# Tuning a helical minibinder against a glyoxalase superfamily protein

The target is a glyoxalase/bleomycin resistance protein/dioxygenase superfamily protein from Pseudomonadota, or possibly one domain of it: MACQRKKNGMSKDENPLVPDVVALRPFVPAKDFETSLRFFVDLGFRAYRLGDLLASMHIGPFAFLLQGRPNDDERFATNFMMHMLVDDIDAWWSRIASLDLSERYGVKAPSAPALQPWGLVVTYVWDPSGVLWHIAKKPTDSDN

The starting binder has 75 residues: SPVDYDPAIQGELMEIAFAQIERYQAFLRENPDSPYADEAREDLEQYESDLYDAIVAAGDEDRLERHRAVVKRSR

In silico complex, binder last:
Amino acid sequence: MACQRKKNGMSKDENPLVPDVVALRPFVPAKDFETSLRFFVDLGFRAYRLGDLLASMHIGPFAFLLQGRPNDDERFATNFMMHMLVDDIDAWWSRIASLDLSERYGVKAPSAPALQPWGLVVTYVWDPSGVLWHIAKKPTDSDN
Amino acid sequence: SPVDYDPAIQGELMEIAFAQIERYQAFLRENPDSPYADEAREDLEQYESDLYDAIVAAGDEDRLERHRAVVKRSR
């Protein structure tokens, strides 16, 4: 349904002092580009590749840039994290568990969905370059 | 297929690759004795080659001319 709520958005939609943003995409490092590309395709991303050091990784309307850094380990952040908000965390967990990621990619075993102190139910997934992904349940929301 | 093609996304990737080439060129110019210079040169050459291949595959003559000018600055 078109919500009759305040989603018409005319006076509240935008900060007029901020120019339009078309996309906001992080660069996510890859110690091994081919391995990382395969890992994210297994998770459900579509890959649009330019060579051996760069790809655009897409899921739904969202994307990140996969960037190969084969010779510079200092470019991998030990605290770099990604946050992915999903509607159906149980379906995501079933997919993740079925992929056997720890054995196939040598990554830390994914954490099953659990409520965190900040109020979100989260599954933790470690990618092959050490980036921690929070796959978090979107709060149940019929308001708006 | 696990890898797809979209002309608009490829155009965006080409522009990112041009920017990466400029970053590597500047790094090498400003830091010729860096312990990372050899690795940076390898990455630069890989971006130059991958970008060329993508431009040719797209048949993009304007970017091809631009690529020639950009690569010349690496010499």

The site lies mostly on the target's β-strands. From the binder's first helix, Ile9, Leu13 and Ile16 cover a largely nonpolar patch that includes target Phe27, Tyr48, Leu50, Leu54 and Leu65. The second helix rests against target residues 50 to 54, while the binder's N-terminal loop runs alongside target Arg46 to Tyr48.

All structures and binding outcomes here come from computation, not measurement. Each round modifies the working design, meaning the best one so far.

## 1. Asp4Ile, Leu13Ile and Ile16Met

Together, Asp4Ile, Leu13Ile and Ile16Met are predicted to be severely damaging. Binder Asp4 originally forms a salt bridge with target Arg46, which isoleucine cannot do, and the other two substitutions reshape side chains on the nonpolar patch. No reliable binding mode emerges, so the effects cannot be separated.

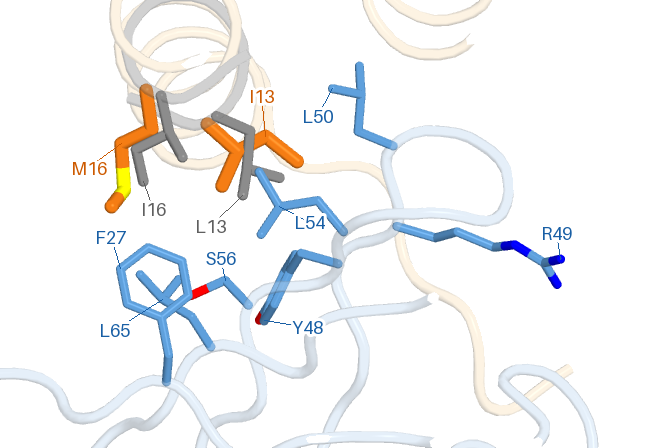
Leu13Ile and Ile16Met near target Phe27, Tyr48, Leu54 and Leu65, with old side chains gray, new ones orange and target residues blue. Throughout, dashed lines are the polar contacts of just the one model drawn; the discussion ignores those that don't recur across predictions.

## 2. Gln10Tyr and Leu13Asn

Combining Gln10Tyr with Leu13Asn is expected to reduce affinity sharply. Binder Gln10 normally hydrogen-bonds to the backbone of target Arg49, while Leu13 sits among target Tyr48, Leu50, Leu54 and Ser56. The variant's placement is uncertain, but a polar amide probably suits that greasy spot poorly.

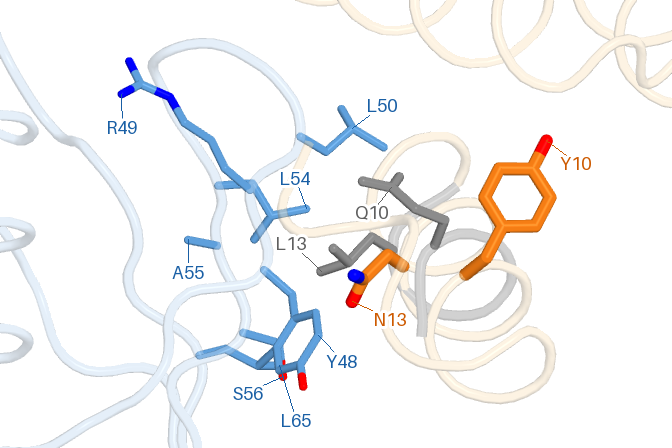
Leu13Asn and Gln10Tyr, overlaid on the earlier pose, beside target Tyr48, Arg49, Leu50 and Leu54.

## 3. Pro2Asp

Pro2Asp is predicted to be tolerated, with essentially no change. Either residue leans on target Val41, suggesting that this peripheral contact does not need the proline ring. The starting sequence remains the working design.

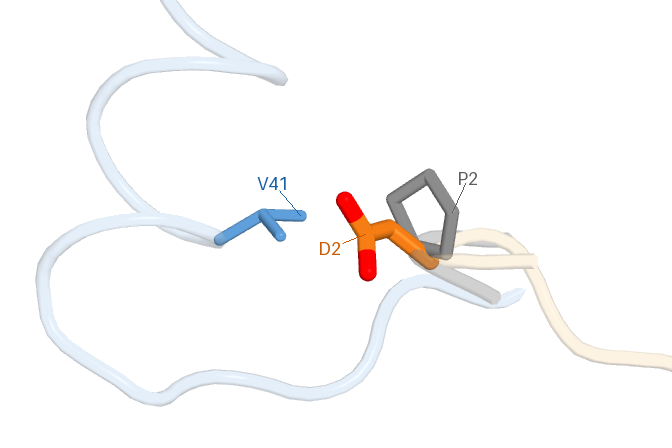
Pro2Asp next to target Val41.

## 4. Leu13Glu, Glu42Arg and Asp43Gln

A large loss of affinity is expected from Leu13Glu, Glu42Arg and Asp43Gln. Beforehand, binder Asp43 touches target Leu53 and binder Glu42 has no consistent partner. The new complex is too uncertain to read, though burying a carboxylate in place of Leu13 is the likeliest problem.

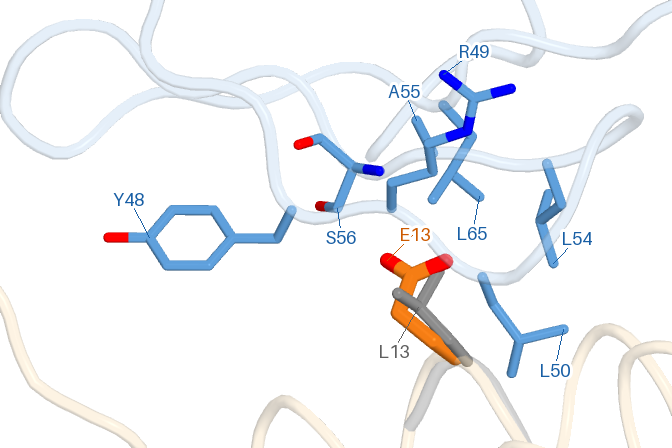
Leu13Glu, superimposed on the earlier pose, among target Tyr48, Leu50, Leu54 and Ser56.

## 5. Gln10Ile and Leu13Tyr

Gln10Ile with Leu13Tyr is predicted to be highly damaging. Isoleucine cannot reproduce glutamine's side-chain hydrogen bond to target Arg49, and tyrosine may be too large for the space leucine fills. Both are inferences, as the binder finds no dependable position.

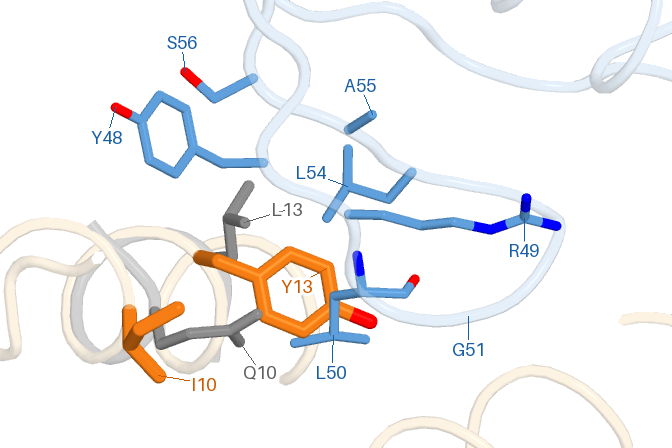
Leu13Tyr and Gln10Ile, placed on the earlier pose, near target Tyr48, Arg49, Leu50 and Leu54.

## 6. Gln20Glu

Gln20Glu is predicted to be advantageous. Glutamine only grazes target Gln67, whereas glutamate hydrogen-bonds to it, plausibly because a carboxylate is a strong acceptor for the amide. Binder Tyr47 also gains a hydrogen bond to Gln67, and binder Asp43 meets target Pro70. These gains apparently outweigh binder Arg23 approaching the similarly charged target Arg69. Glu20 joins the working design.

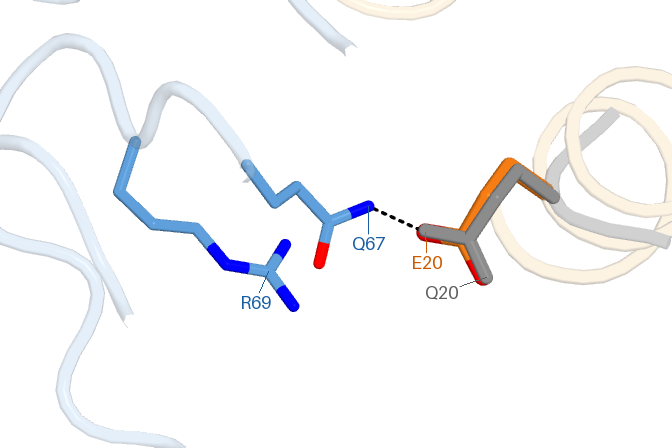
Gln20Glu with target Gln67 and Arg69.

## 7. Asp6Phe, Glu12Gln and Arg23Glu

The set Asp6Phe, Glu12Gln and Arg23Glu is expected to reduce affinity greatly. Reversing the charge at position 23 might ease repulsion from target Arg69, but Glu12Gln removes the charge that pairs with target Arg25, and Asp6Phe adds bulk beside target Tyr48. Without a credible complex, the cause stays open.

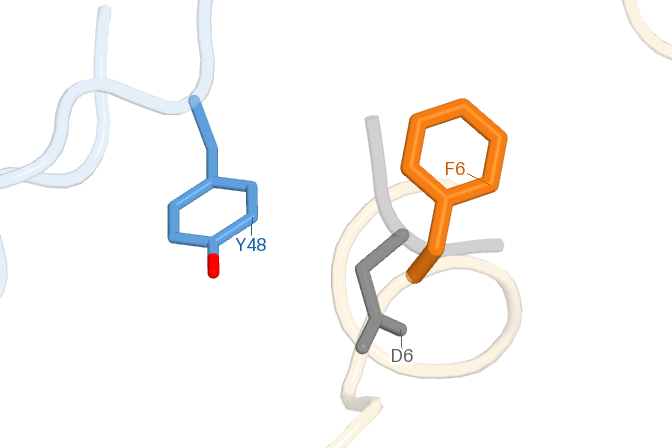
Asp6Phe, mapped onto the earlier pose, beside target Tyr48.

## 8. Gly11Ala and Glu65Ala

Predicted affinity stays about level with Gly11Ala and Glu65Ala. Neither binder position steadily engages the target, before or after. Alanine generally favors helices more than glycine does, but no benefit shows, and the pair is not kept.

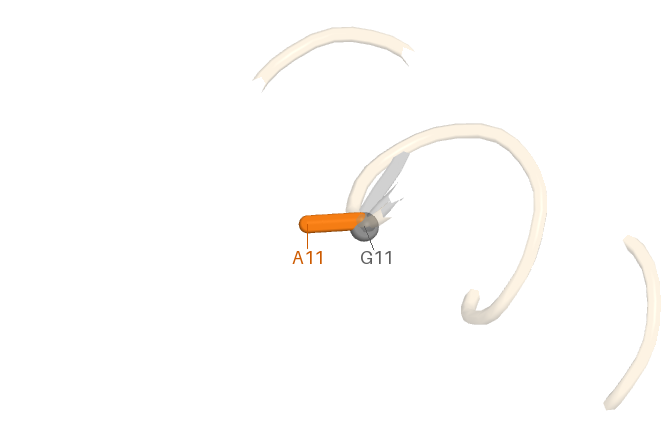
Gly11Ala, with no target residue near enough to draw.

## 9. Ile9Tyr and Glu12Trp

Introducing Ile9Tyr and Glu12Trp is predicted to be very damaging. Tyrosine keeps isoleucine's contacts with target Tyr48 and His58. Tryptophan lies against target Arg25 and Leu65 but gives up the salt bridge, and binder Asp43 leaves target Pro70. Aromatic packing may be a poor replacement for the charge pair, although Tyr9 could share the blame.

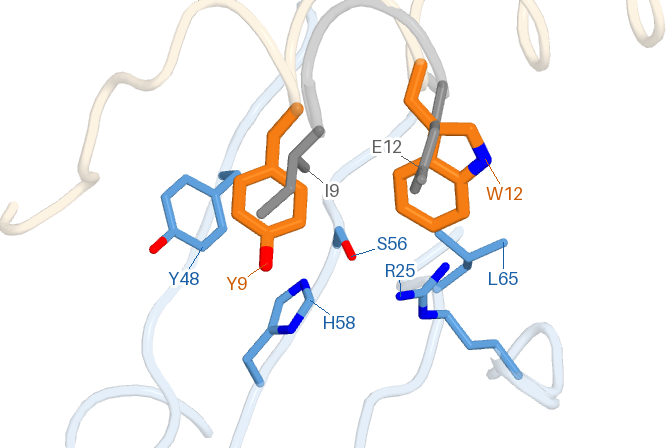
Ile9Tyr and Glu12Trp against target Arg25, Tyr48, His58 and Leu65.

## 10. Tyr47Ile and Leu51Trp

Affinity is expected to fall steeply with Tyr47Ile and Leu51Trp. Binder Tyr47 covers target Leu53 and Leu54 and hydrogen-bonds to Gln67, a double role isoleucine cannot fill. Tryptophan may also crowd target Leu50, which binder Leu51 only brushes. The variant has no trustworthy bound structure.

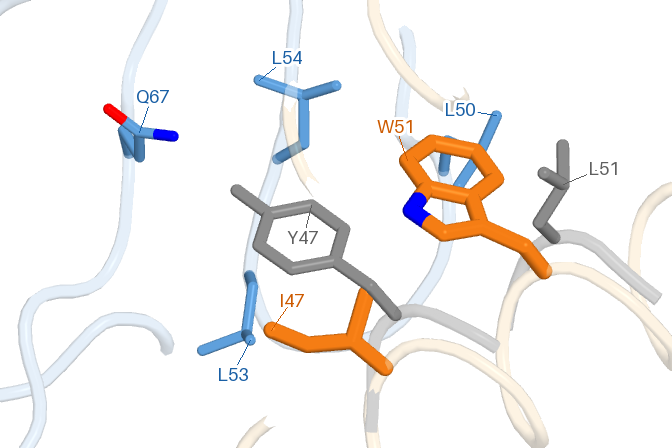
Leu51Trp and Tyr47Ile, overlaid on the earlier pose, near target Leu50, Leu53, Leu54 and Gln67.

## 11. Ile9Phe and Ala54Val

Ile9Phe plus Ala54Val is predicted to be strongly damaging. Position 9 still contacts target Tyr48 and His58, and position 54 still contacts target Leu50. Elsewhere, binder Met14 loses target Leu50, binder Arg23 moves away from target Arg69, and binder Asp43 picks up target Leu53. Extra bulk may shift the helices, but the contacts do not explain so large a drop.

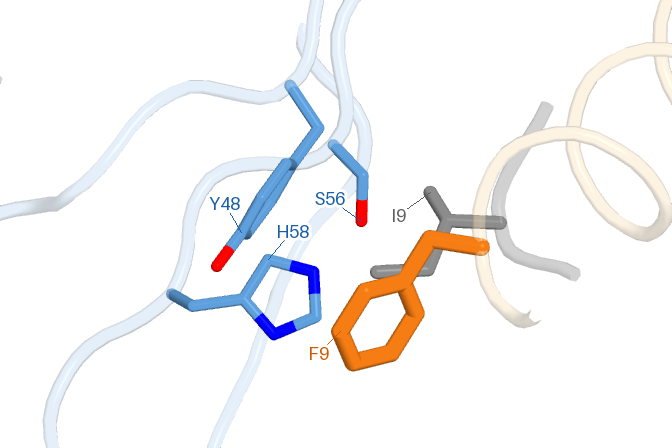
Ile9Phe beside target Tyr48, Ser56 and His58.

## 12. Glu42Ala and Asp43Tyr

Glu42Ala and Asp43Tyr are expected to enhance affinity. Position 42 still has no steady target contact, while tyrosine takes over aspartate's contact with target Pro70. Aromatic rings stack well on proline, which could explain the gain, though neither substitution is tested alone. Both are carried forward.

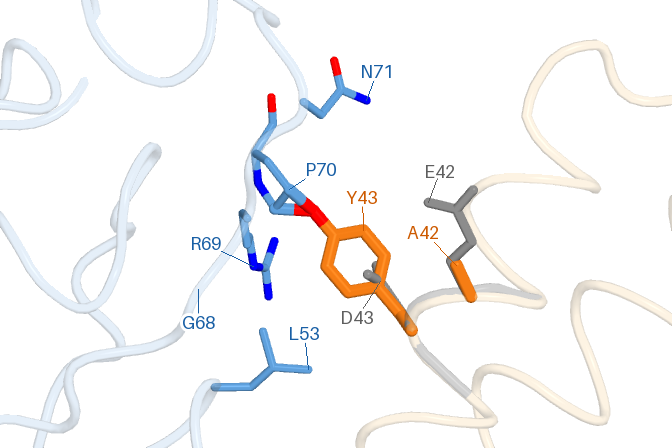
Asp43Tyr and Glu42Ala with target Leu53, Arg69, Pro70 and Asn71.

## 13. Glu12Lys and Tyr43Arg

Making Glu12Lys and Tyr43Arg is predicted to be severely damaging. Lysine puts a positive charge where glutamate pairs with target Arg25, and arginine replaces the ring on target Pro70, next to Arg69. Repulsion is plausible at both sites, but no convincing complex is available to confirm it.

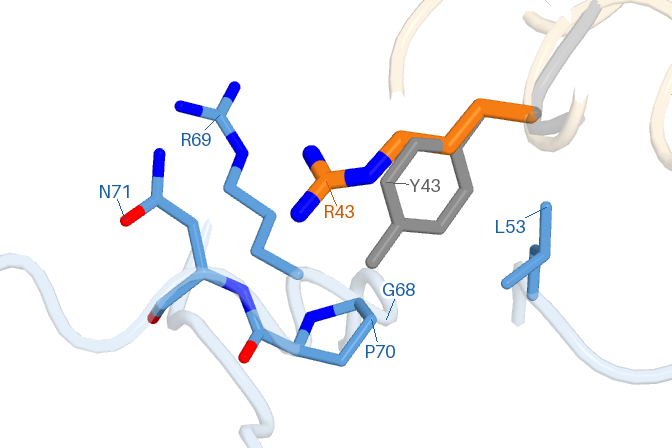
Tyr43Arg, set on the earlier pose, near target Arg69, Pro70 and Asn71.

## 14. Ala17Ile and Tyr43Trp

The pair Ala17Ile and Tyr43Trp is expected to reduce affinity. Isoleucine presses on target Leu50 and Leu54, which alanine hardly reaches, and tryptophan extends the Pro70 contact across target Gln67, Gly68 and Arg69. Broader contact need not mean a better fit, and either side chain may be oversized.

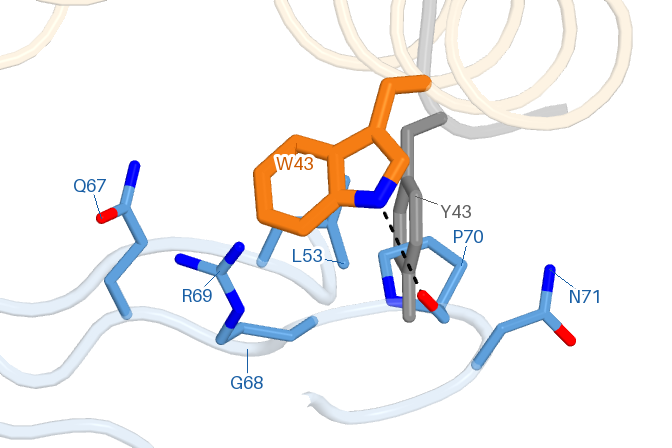
Tyr43Trp along target Gln67, Gly68, Arg69 and Pro70.

## 15. Tyr5Trp, Leu13Gly and Glu39Gln

Tyr5Trp, Leu13Gly and Glu39Gln are predicted to be highly damaging. Binder Tyr5 and Glu39 only skim the target, whereas Leu13 rests on target Leu50 and Leu54. Glycine removes that side chain and tends to weaken helices, making it the main suspect, although the variant's binding mode is unresolved.

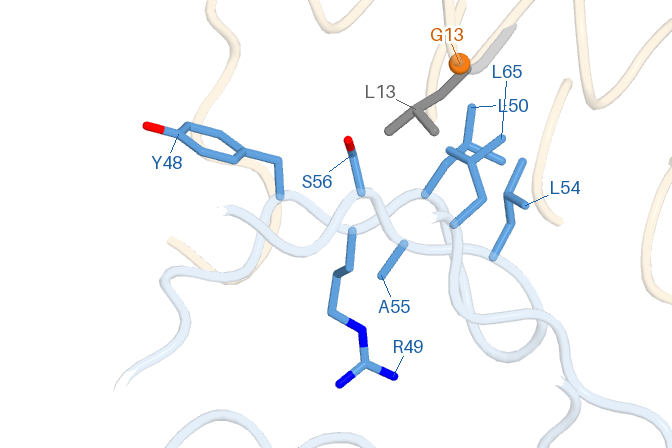
Leu13Gly, superimposed on the earlier pose, facing target Tyr48, Leu50 and Leu54.

## 16. Glu12Asp, Asn31His and Glu39Ser

Enhanced affinity is expected from Glu12Asp, Asn31His and Glu39Ser. The shorter acid keeps the salt bridge to target Arg25. Position 31 has no steady target contact, and position 39 goes from grazing target Pro70 and Asn71 to grazing only Asn71.

Meanwhile, binder Leu13 regains target Tyr48 and Ser56, and binder Tyr24 gains a hydrogen bond to target Arg69. The first helix may be seating more snugly, though no single substitution can be credited. All three enter the working design.

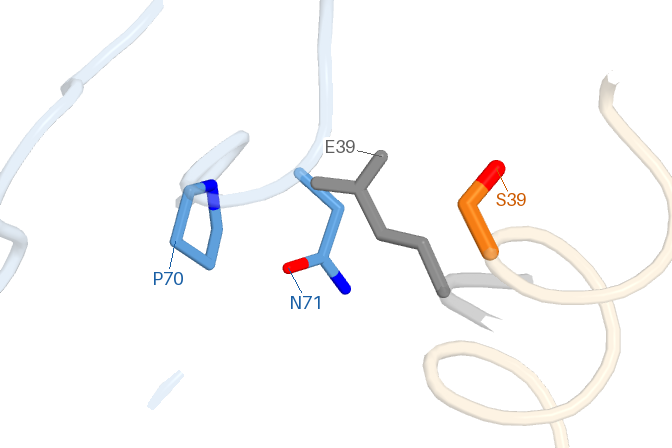
Glu39Ser near target Pro70 and Asn71.

## 17. Pro2Asp and Gln10Met

Pro2Asp with Gln10Met is predicted to be damaging. Methionine lies against target Arg49 and Leu50 but forfeits the backbone hydrogen bond, and position 2 loosens from target Val41. Binder Met14 also loses target Leu50, while binder Tyr24 and Tyr43 lose hydrogen bonds to target Arg69 and Asn71, respectively. Since Pro2Asp alone is tolerated in the starting design, Gln10Met is the likelier cause.

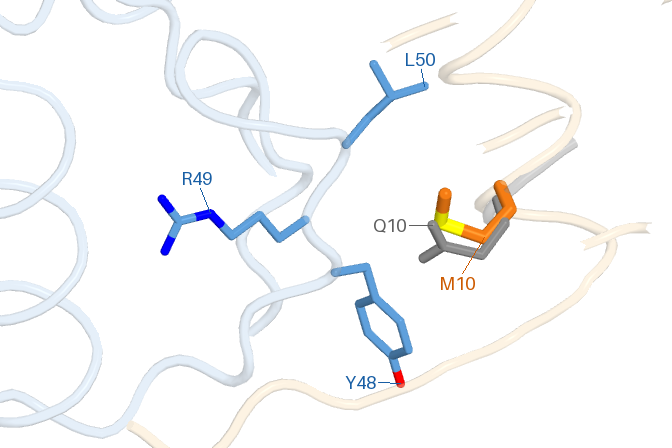
Gln10Met beside target Tyr48, Arg49 and Leu50.

## 18. Leu51Phe and Ala54Glu

Leu51Phe and Ala54Glu are expected to reduce affinity substantially. Binder Ala54 sits against target Leu50, with binder Leu51 at the fringe of that contact. A larger, charged residue probably fits badly there, though the variant cannot be placed reliably and phenylalanine may contribute.

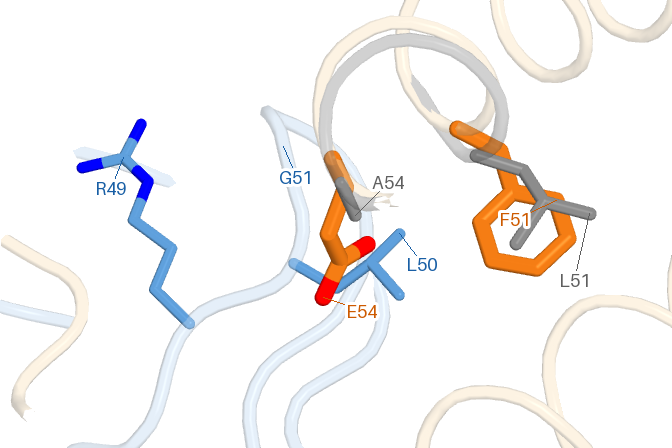
Ala54Glu and Leu51Phe, overlaid on the earlier pose, near target Arg49, Leu50 and Gly51.

## The resulting design

The best design overall comes from round 16: SPVDYDPAIQGDLMEIAFAEIERYQAFLREHPDSPYADSARAYLEQYESDLYDAIVAAGDEDRLERHRAVVKRSR

It carries Glu12Asp, Gln20Glu, Asn31His, Glu39Ser, Glu42Ala and Asp43Tyr. Its interface is modelled with confidence, and it is predicted to bind far better than the starting design.

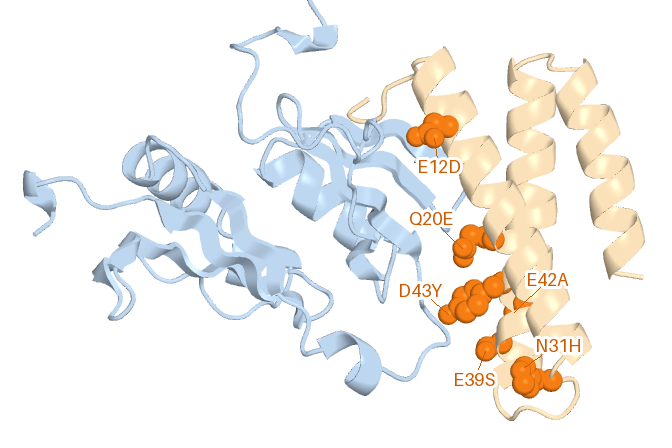
The final complex, with the target pale blue, the binder pale orange and side chains that differ from the start as orange spheres.

## What this target wants from a binder

The predictions favor a closely fitted nonpolar center: medium aliphatic side chains at binder positions 9, 13 and 16, a small alanine at 54, and Tyr47 over target Leu53 and Leu54. Every variant replacing Leu13 fares much worse, although each carries other substitutions too.

Around that center, they favor matched polar groups: an acid at 12 for target Arg25, Glu20 for target Gln67, and Gln10 for the backbone of target Arg49, with Asp4 retained opposite target Arg46. Tyrosine appears to suit position 43, where in the final model it covers target Arg69 to Asn71 and hydrogen-bonds to Asn71 and Asp72.

The predictions argue against polar or charged residues in the center, added bulk at 9, 17 or 54, and trading a salt bridge or hydrogen bond for packing alone. Because these warnings come from combined substitutions, they are best treated as trends.